The target is a zinc finger DksA/TraR C4-type domain-containing protein from an Actinomycetes bacterium.

Target sequence: MNNKHLKEFKDRLAIEKNRLEKELRLISKDSLEKSQSEMSGEHGYEDNAADMATTTFERERDESLVWNIKDMLNKINDSLSRIKEGTYGICSDCSQEISIERLEAIPYAENCLRCQSKKT

Starting minibinder sequence: SFSKEELKVALAADVLDDRAKISLGKEARRLYKEAIELVKNGALSEEEKKKIIKYYEEQIKKL

Computed backbone of the complex, before any changes:
């Protein structure tokens, strides 16, 4: 993999990082606004179990999404570090090269397709 | 080892899985269903198809 390809992947990783960080900020803003509404006493009495179940479902969904976004951000940061170290594009499990087709599709891929399939 | 056609199917499905993990419910469901169709129509062995499709169906249930 030449230096032109590495710069292209670095730039794509930075774009993906910014996009995912923006997503996290939007989710955090929504959670803060919901918490402020609850503190303001808009629910002076318990409305019903359906309202409580809906709030619990939304929190669990948001927590799962946040976890997935943070996991991707960790992979992006690891990939950027590997570009600096000169190890980008090497499968972390088997040490074989990750195909350029896979890196073009998923620039933060840490495993070759074979090792990745074992994890799913 | 995987043939070139088998690798293309597996890669395309893996891309759809990655996108689905950061998508909202109906979009994530659509992406997993698309991945299932790619795998069903692809060159993977029947054993591999069953495993991958089961995984995607379980992800849809979590939505």
């Amino acid at each position: 993999m030449n230096n032109k390809h590495l710069k292209e992947f670095k730039d794509r990783l930075a774009i993906e990082k910014n996009r995912l960080e923006k997503e996290l900020r939007l989710i955090s803003k929504d959670s803060l606004e919901k918490s402020q509404s609850e503190m303001s006493g808009e629910h002076g009495y318990e409305d019903n179990a359906a309202d409580m179940a809906t709030t619990t479902f939304e929190r669990e969904r948001d927590e799962s999404l946040v976890w997935n976004i943070k996991d991707m951000l960790n992979k992006i940061n690891d990939s950027l570090s590997r570009i600096k170290e000169g190890t980008y594009g090497i499968c972390s499990d088997c040490s074989q090269e990750i195909s350029i087709e896979r890196l073009e599709a998923i620039p933060y891929a840490e495993n070759c397709l074979r090792c990745q399939s074992k994890k799913t | 080892s995987f043939s070139k056609e088998e690798l293309k199917v597996a890669l395309a499905a893996d891309v759809l899985d990655d996108r689905a993990k950061i998508s909202l419910g109906k979009e994530a469901r659509r992406l997993y269903k698309e991945a299932i169709e790619l795998v069903k129509n692809g060159a993977l062995s029947e054993e591999e198809k069953k495993k991958i499709i089961k995984y995607y169906e379980e992800q849809i249930k979590k939505l």

However plausible they seem, all structures and binding effects here are computed, not measured.

## Mutant 1

Problem: The starting design is the first parent. How does it respond to S1T in the opening loop, together with A10I and K21Y in helix 1?

Solution: Predicted binding is reduced, and the parent stays. Neither design can be placed reliably on the target, so contacts cannot explain the loss, and no single change can be blamed.

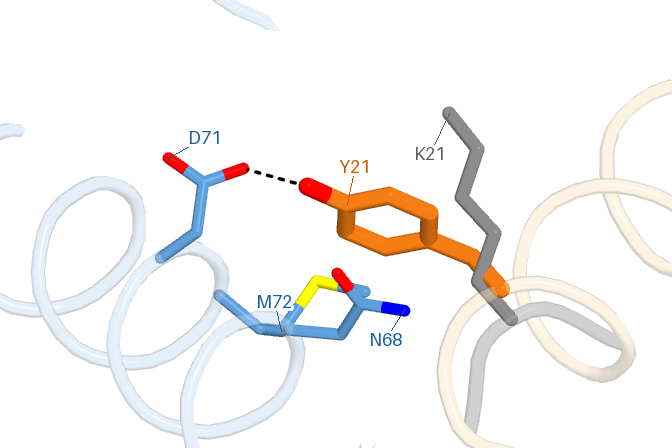
K21Y near target Asn68, Asp71 and Met72, with the old side chain gray, the new one orange and target residues blue. Throughout, dashed lines are the polar contacts of just the one model drawn; the description keeps to bonds found in a majority of the models.

## Mutant 2

Problem: What happens when I22E puts an acid in place of a hydrophobic side chain in helix 1?

Solution: The result is a predicted loss, and the change is dropped. Glutamate is costly to bury, but with the binder's placement uncertain before and after, that explanation is only a guess.

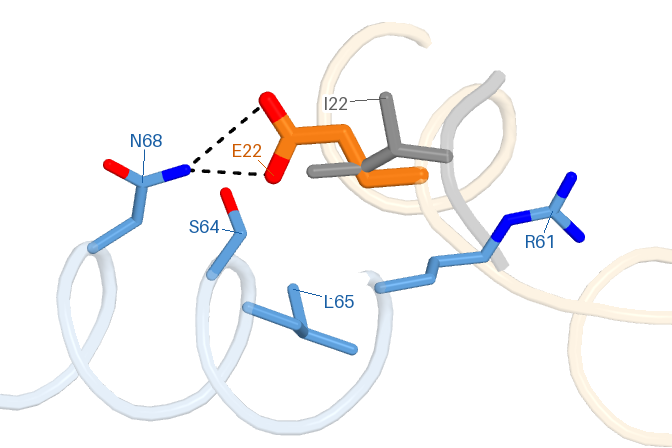
I22E, with the old binder laid onto the new pose, near target Arg61, Ser64, Leu65 and Asn68.

## Mutant 3

Problem: V15D swaps a small nonpolar side chain in helix 1 for a small charged one. Does it help or hurt?

Solution: It is predicted to impair binding, so binder Val15 stays. There is still no dependable binding geometry to interpret. Aspartate's poor fit to the middle of a helix may contribute.

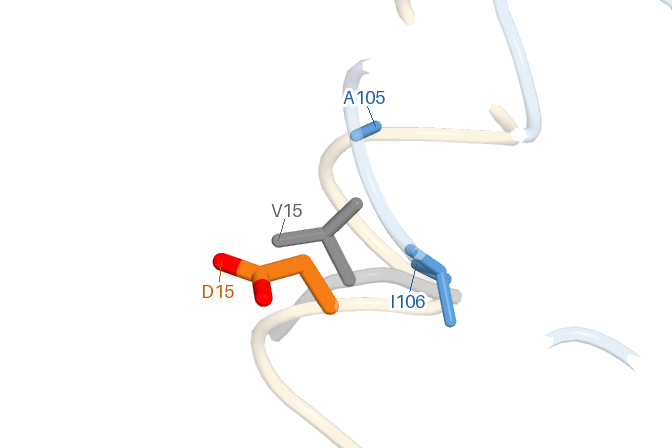
V15D beside target Ala105 and Ile106.

## Mutant 4

Problem: L11Y brings an aromatic ring and a hydroxyl into helix 1. How does the mutant fare?

Solution: Predicted binding is reduced, and the starting design remains the parent. With neither version settling convincingly on the target, the loss cannot be traced to a contact.

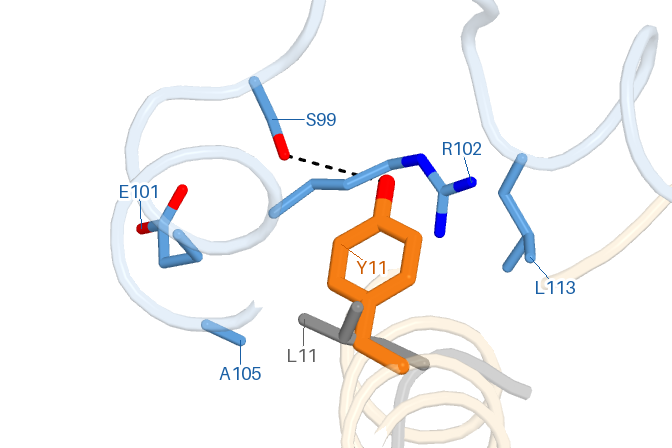
L11Y among target Ser99, Glu101, Arg102, Ala105 and Leu113.

## Mutant 5

Problem: I52L moves a side-chain branch in helix 3 without altering size. Does that matter?

Solution: The modelled interface improves, and this mutant becomes the parent. The binder now has a credible position on the target, although its Leu52 only grazes target Thr120. So light a contact explains little. Leucine generally suits helices better than isoleucine, so the benefit may come through the binder's own fold.

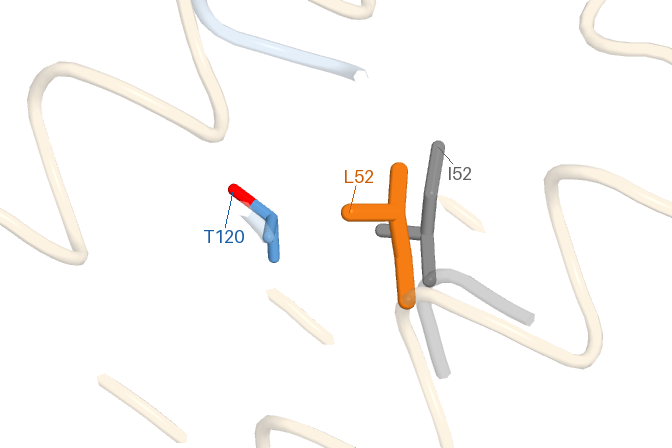
I52L near target Thr120.

## Mutant 6

Problem: L11I makes the opposite exchange in helix 1. What follows?

Solution: A large predicted gain follows, and the change is carried forward. Binder Ile11 rests against target Glu101 and Arg102, as leucine does in the parent, presumably along their nonpolar stems.

The new contacts appear elsewhere: binder Phe2 meets target Leu113, binder Asp18 meets target Met72, and binder Ile22 reaches target Asn68. Branching closer to the backbone may let the whole helix seat more snugly.

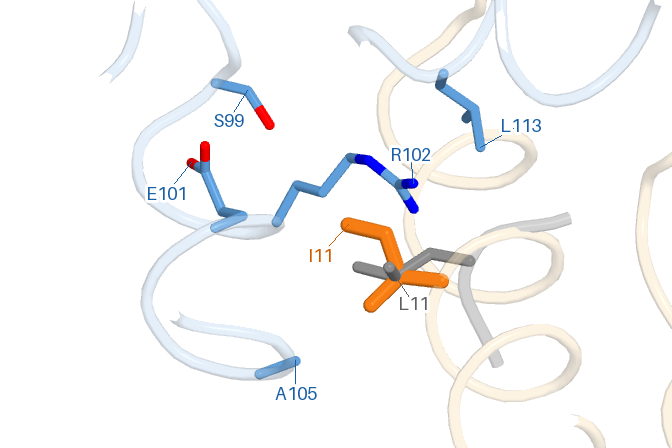
L11I among target Ser99, Glu101, Arg102, Ala105 and Leu113.

## Mutant 7

Problem: V15I lengthens a side chain one turn farther along helix 1. What does the extra carbon do?

Solution: The modelled interface deteriorates sharply, and the parent is kept. Binder Val15 nestles against target Ala105 and Ile106, whereas the isoleucine mutant has no reliable placement at all. This suggests a closely fitted hydrophobic spot that is sensitive to side-chain shape.

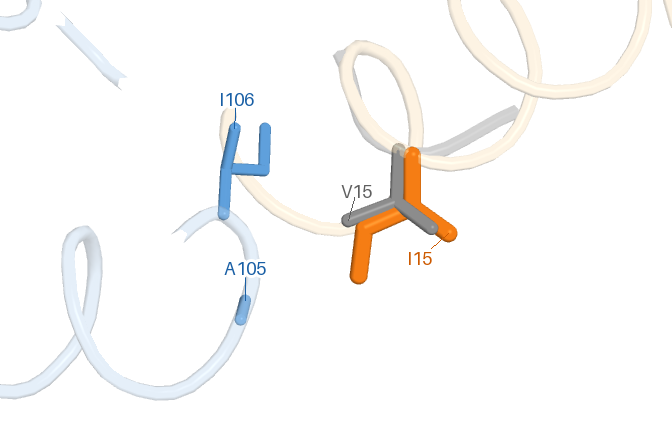
V15I beside target Ala105 and Ile106.

## Mutant 8

Problem: Y56F removes a hydroxyl from helix 3. What is the effect?

Solution: Predicted binding is essentially unchanged, and the parent keeps Tyr56. Neither ring makes a lasting contact with the target, which fits a hydroxyl with little part in the interface.

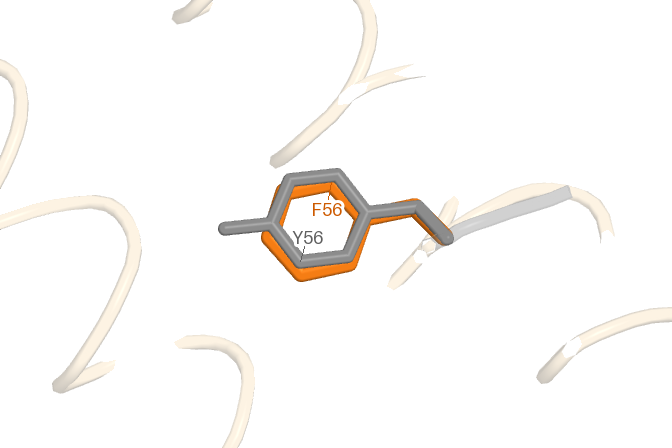
Y56F, with no target residue close enough to be drawn.

## Mutant 9

Problem: L52I restores the starting residue in helix 3, now with binder Ile11 in place. How does it compare with the parent?

Solution: The reversal is predicted to impair binding, so binder Leu52 stays. Leucine brushes target Thr120, while isoleucine has no persistent target contact. Leucine is thus preferred in both backgrounds, perhaps more for supporting the helix than for that faint touch.

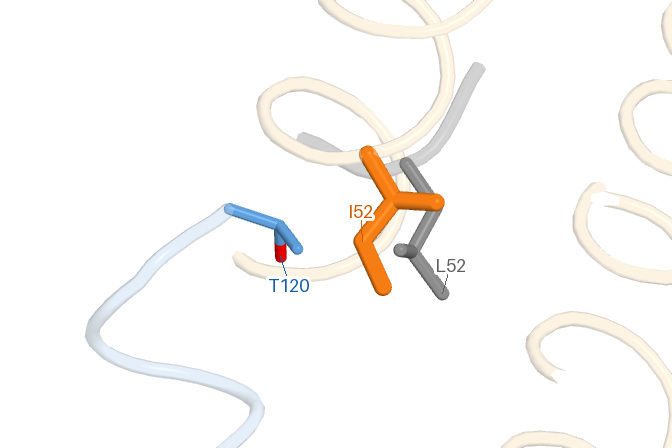
L52I near target Thr120.

## Mutant 10

Problem: How does the parent respond to V15F, which places a broad aromatic ring in helix 1?

Solution: Predicted binding is reduced, and valine is retained. Binder Val15 contacts both Ala105 and Ile106 of the target, but Phe15 keeps only Ile106. The mutant adds packing between binder Asp14 and target Ile106, and a salt bridge from binder Arg19 to target Glu16, yet these do not make up the difference.

The ring may shift the helix from its preferred seat. Size alone is not the explanation, since the smaller isoleucine brings the larger predicted loss.

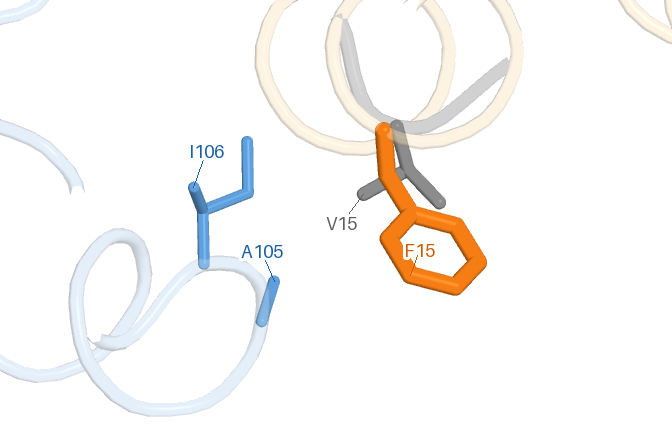
V15F beside target Ala105 and Ile106.

## Mutant 11

Problem: K51Y trades a flexible, positive side chain in helix 3 for an aromatic one. Which does the prediction favor?

Solution: The modelled interface deteriorates with tyrosine, so lysine stays. Binder Lys51 hydrogen-bonds to the backbone of target Ser117 and lies against Thr120. Tyr51 keeps that packing but bonds to the backbone of Thr120 instead. Lysine's charged tip probably suits the end of this target helix, where backbone carbonyls are likely to be exposed.

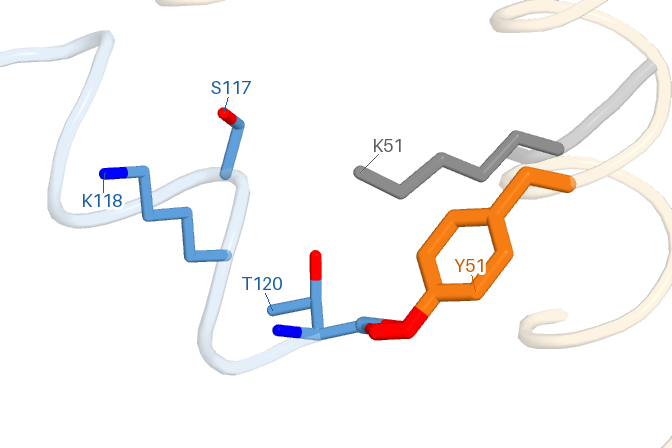
K51Y near target Ser117, Lys118 and Thr120.

## Mutant 12

Problem: L7H, I11F and K21R all alter helix 1. What is their combined effect?

Solution: Together they give a predicted loss, and none is kept. Local contacts largely survive. Binder His7 lies against target Leu113 as leucine does, and binder Arg21 preserves lysine's packing and backbone hydrogen bond with target Asn68. Binder Phe11 keeps target Glu101 and Arg102 and adds Ala105.

Elsewhere, binder Phe2 gains target Ser117, binder Asp14 gains target Leu113 while binder Ala10 loses it, and binder Asp18 trades target Met72 for Ile106. The pattern suggests a shifted helix, but no single change can be held responsible.

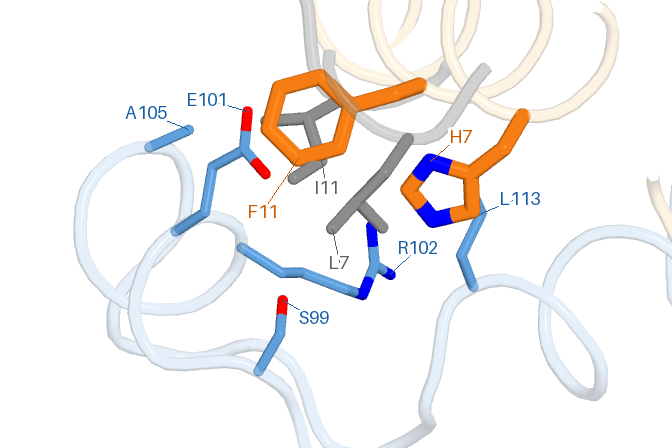
I11F and L7H among target Ser99, Glu101, Arg102, Ala105 and Leu113.

## Mutant 13

Problem: What does I22E do in a parent that carries Ile11 and Leu52?

Solution: Predicted binding is greatly reduced, and the parent stands. Binder Ile22 sits against target Asn68, Ile69 and Met72, a largely hydrophobic patch. With glutamate, the binder no longer has a well-defined place on the target. Burying a charge there is the likely cost, consistent with the earlier result for this change.

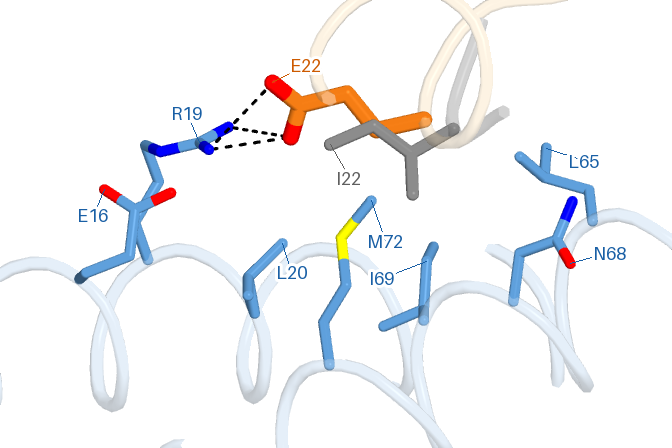
I22E with nearby target residues, including Leu65, Asn68, Ile69 and Met72.

## Mutant 14

Problem: L7E replaces a hydrophobic residue with an acid near the start of helix 1. How does it fare?

Solution: Predicted binding is improved, making this mutant the parent. Binder Glu7 keeps leucine's packing against target Leu113 and adds a hydrogen bond to target Ser99. It also comes close to the like charge of target Glu101. The new bond may outweigh that repulsion, and an acid near a helix's N-terminus can also steady the helix.

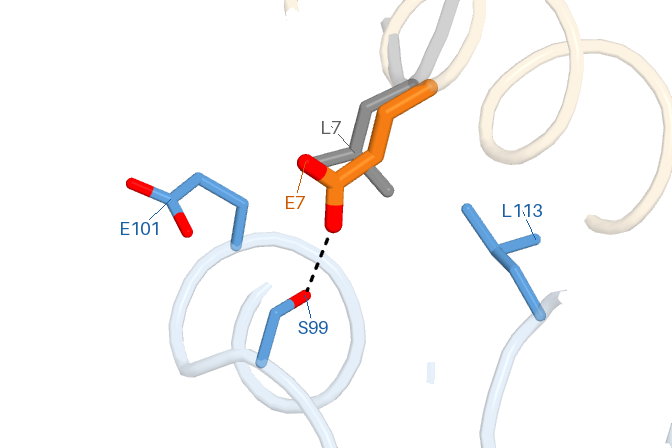
L7E near target Ser99, Glu101 and Leu113.

## Mutant 15

Problem: E7A and D18Q remove acids from helix 1, while A43K adds a positive charge in a loop. What is the net result?

Solution: The modelled interface improves, and all three changes are carried forward. Binder Ala7 gives up the bond to target Ser99 and only skims Leu113, but it avoids the repulsion from target Glu101. Binder Asp18 packs against target Met72 and Tyr108 and hydrogen-bonds to the latter, whereas Gln18 just brushes those residues and Ile106. Binder position 43 has no stable target contact either way.

Meanwhile, binder Phe2 gains target Ser117, and binder Asp14 gains target Ile106. Charge relief and this added packing may outweigh the lost bonds, though the contributions cannot be separated.

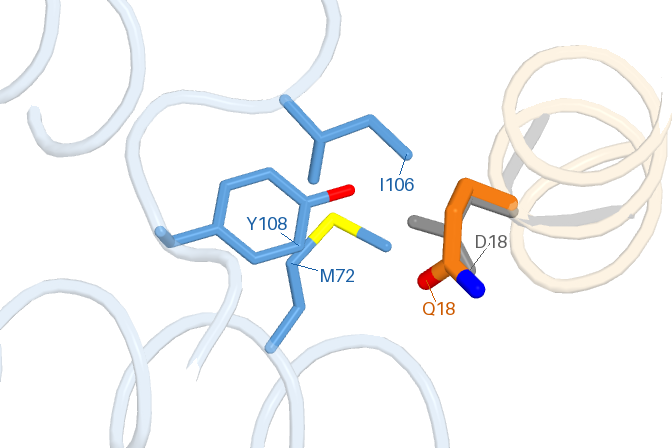
D18Q near target Met72, Ile106 and Tyr108.

## Mutant 16

Problem: What comes of combining F2R in the opening loop, A10I in helix 1 and K51Y in helix 3?

Solution: The outcome is a large predicted loss, and the parent is retained. Binder Phe2 lies against target Leu113 and Ser117, while Arg2 scarcely reaches Leu113. Binder Ile10 contacts target Leu113 just as alanine does.

Binder Tyr51 bonds to the backbone of target Thr120 but lacks lysine's packing there and its hydrogen bonds to the backbone and side chain of target Ser117. Binder Glu48 loses its bond to Ser117 too. K51Y alone is unfavorable in an earlier parent, so it probably contributes, but its share here is unknown.

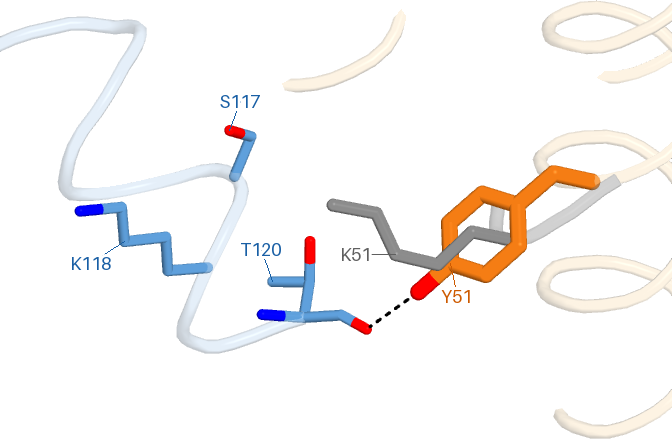
K51Y near target Ser117, Lys118 and Thr120.

## What the predictions favor

Mutant 15 is the best design overall, with predicted binding greatly improved over the start. Its net changes are L7A, L11I, D18Q, A43K and I52L.

Final sequence: SFSKEEAKVAIAADVLDQRAKISLGKEARRLYKEAIELVKNGKLSEEEKKKLIKYYEEQIKKL

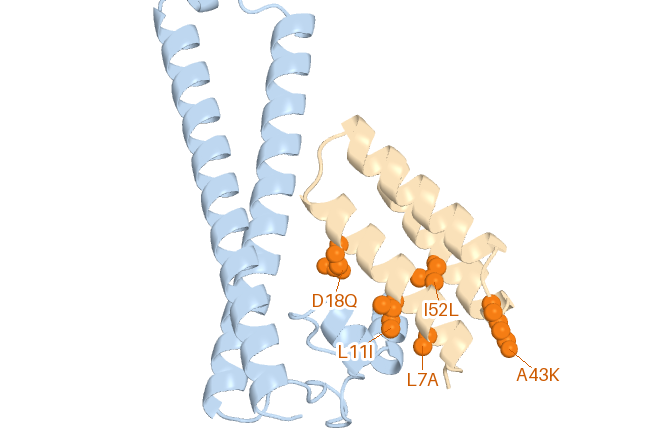
The final complex, with the target pale blue, the binder pale orange and side chains that differ from the start as orange spheres.

The predictions favor a closely fitted nonpolar face on binder helix 1: Ile11 against target Glu101, Arg102 and Leu113, Val15 against target Ala105 and Ile106, and Ile22 against target Asn68, Ile69 and Met72. At one end, binder Phe2 and Ala10 cover target Leu113. At the other, binder Leu24 rests on target Arg61 and Leu65.

Polar contacts complete the modelled interface. Binder Asp14 forms a salt bridge with target Arg102, binder Lys21 makes a backbone hydrogen bond with target Asn68, and binder Glu48 and Lys51 bond to target Ser117. Leucine is preferred at binder position 52 despite little contact, and position 7 needs no large hydrophobic side chain.

On the binder, the predictions argue against acids at positions 15 and 22, side chains larger than valine at 15, tyrosine at 51 and, more tentatively, aromatic rings at 11.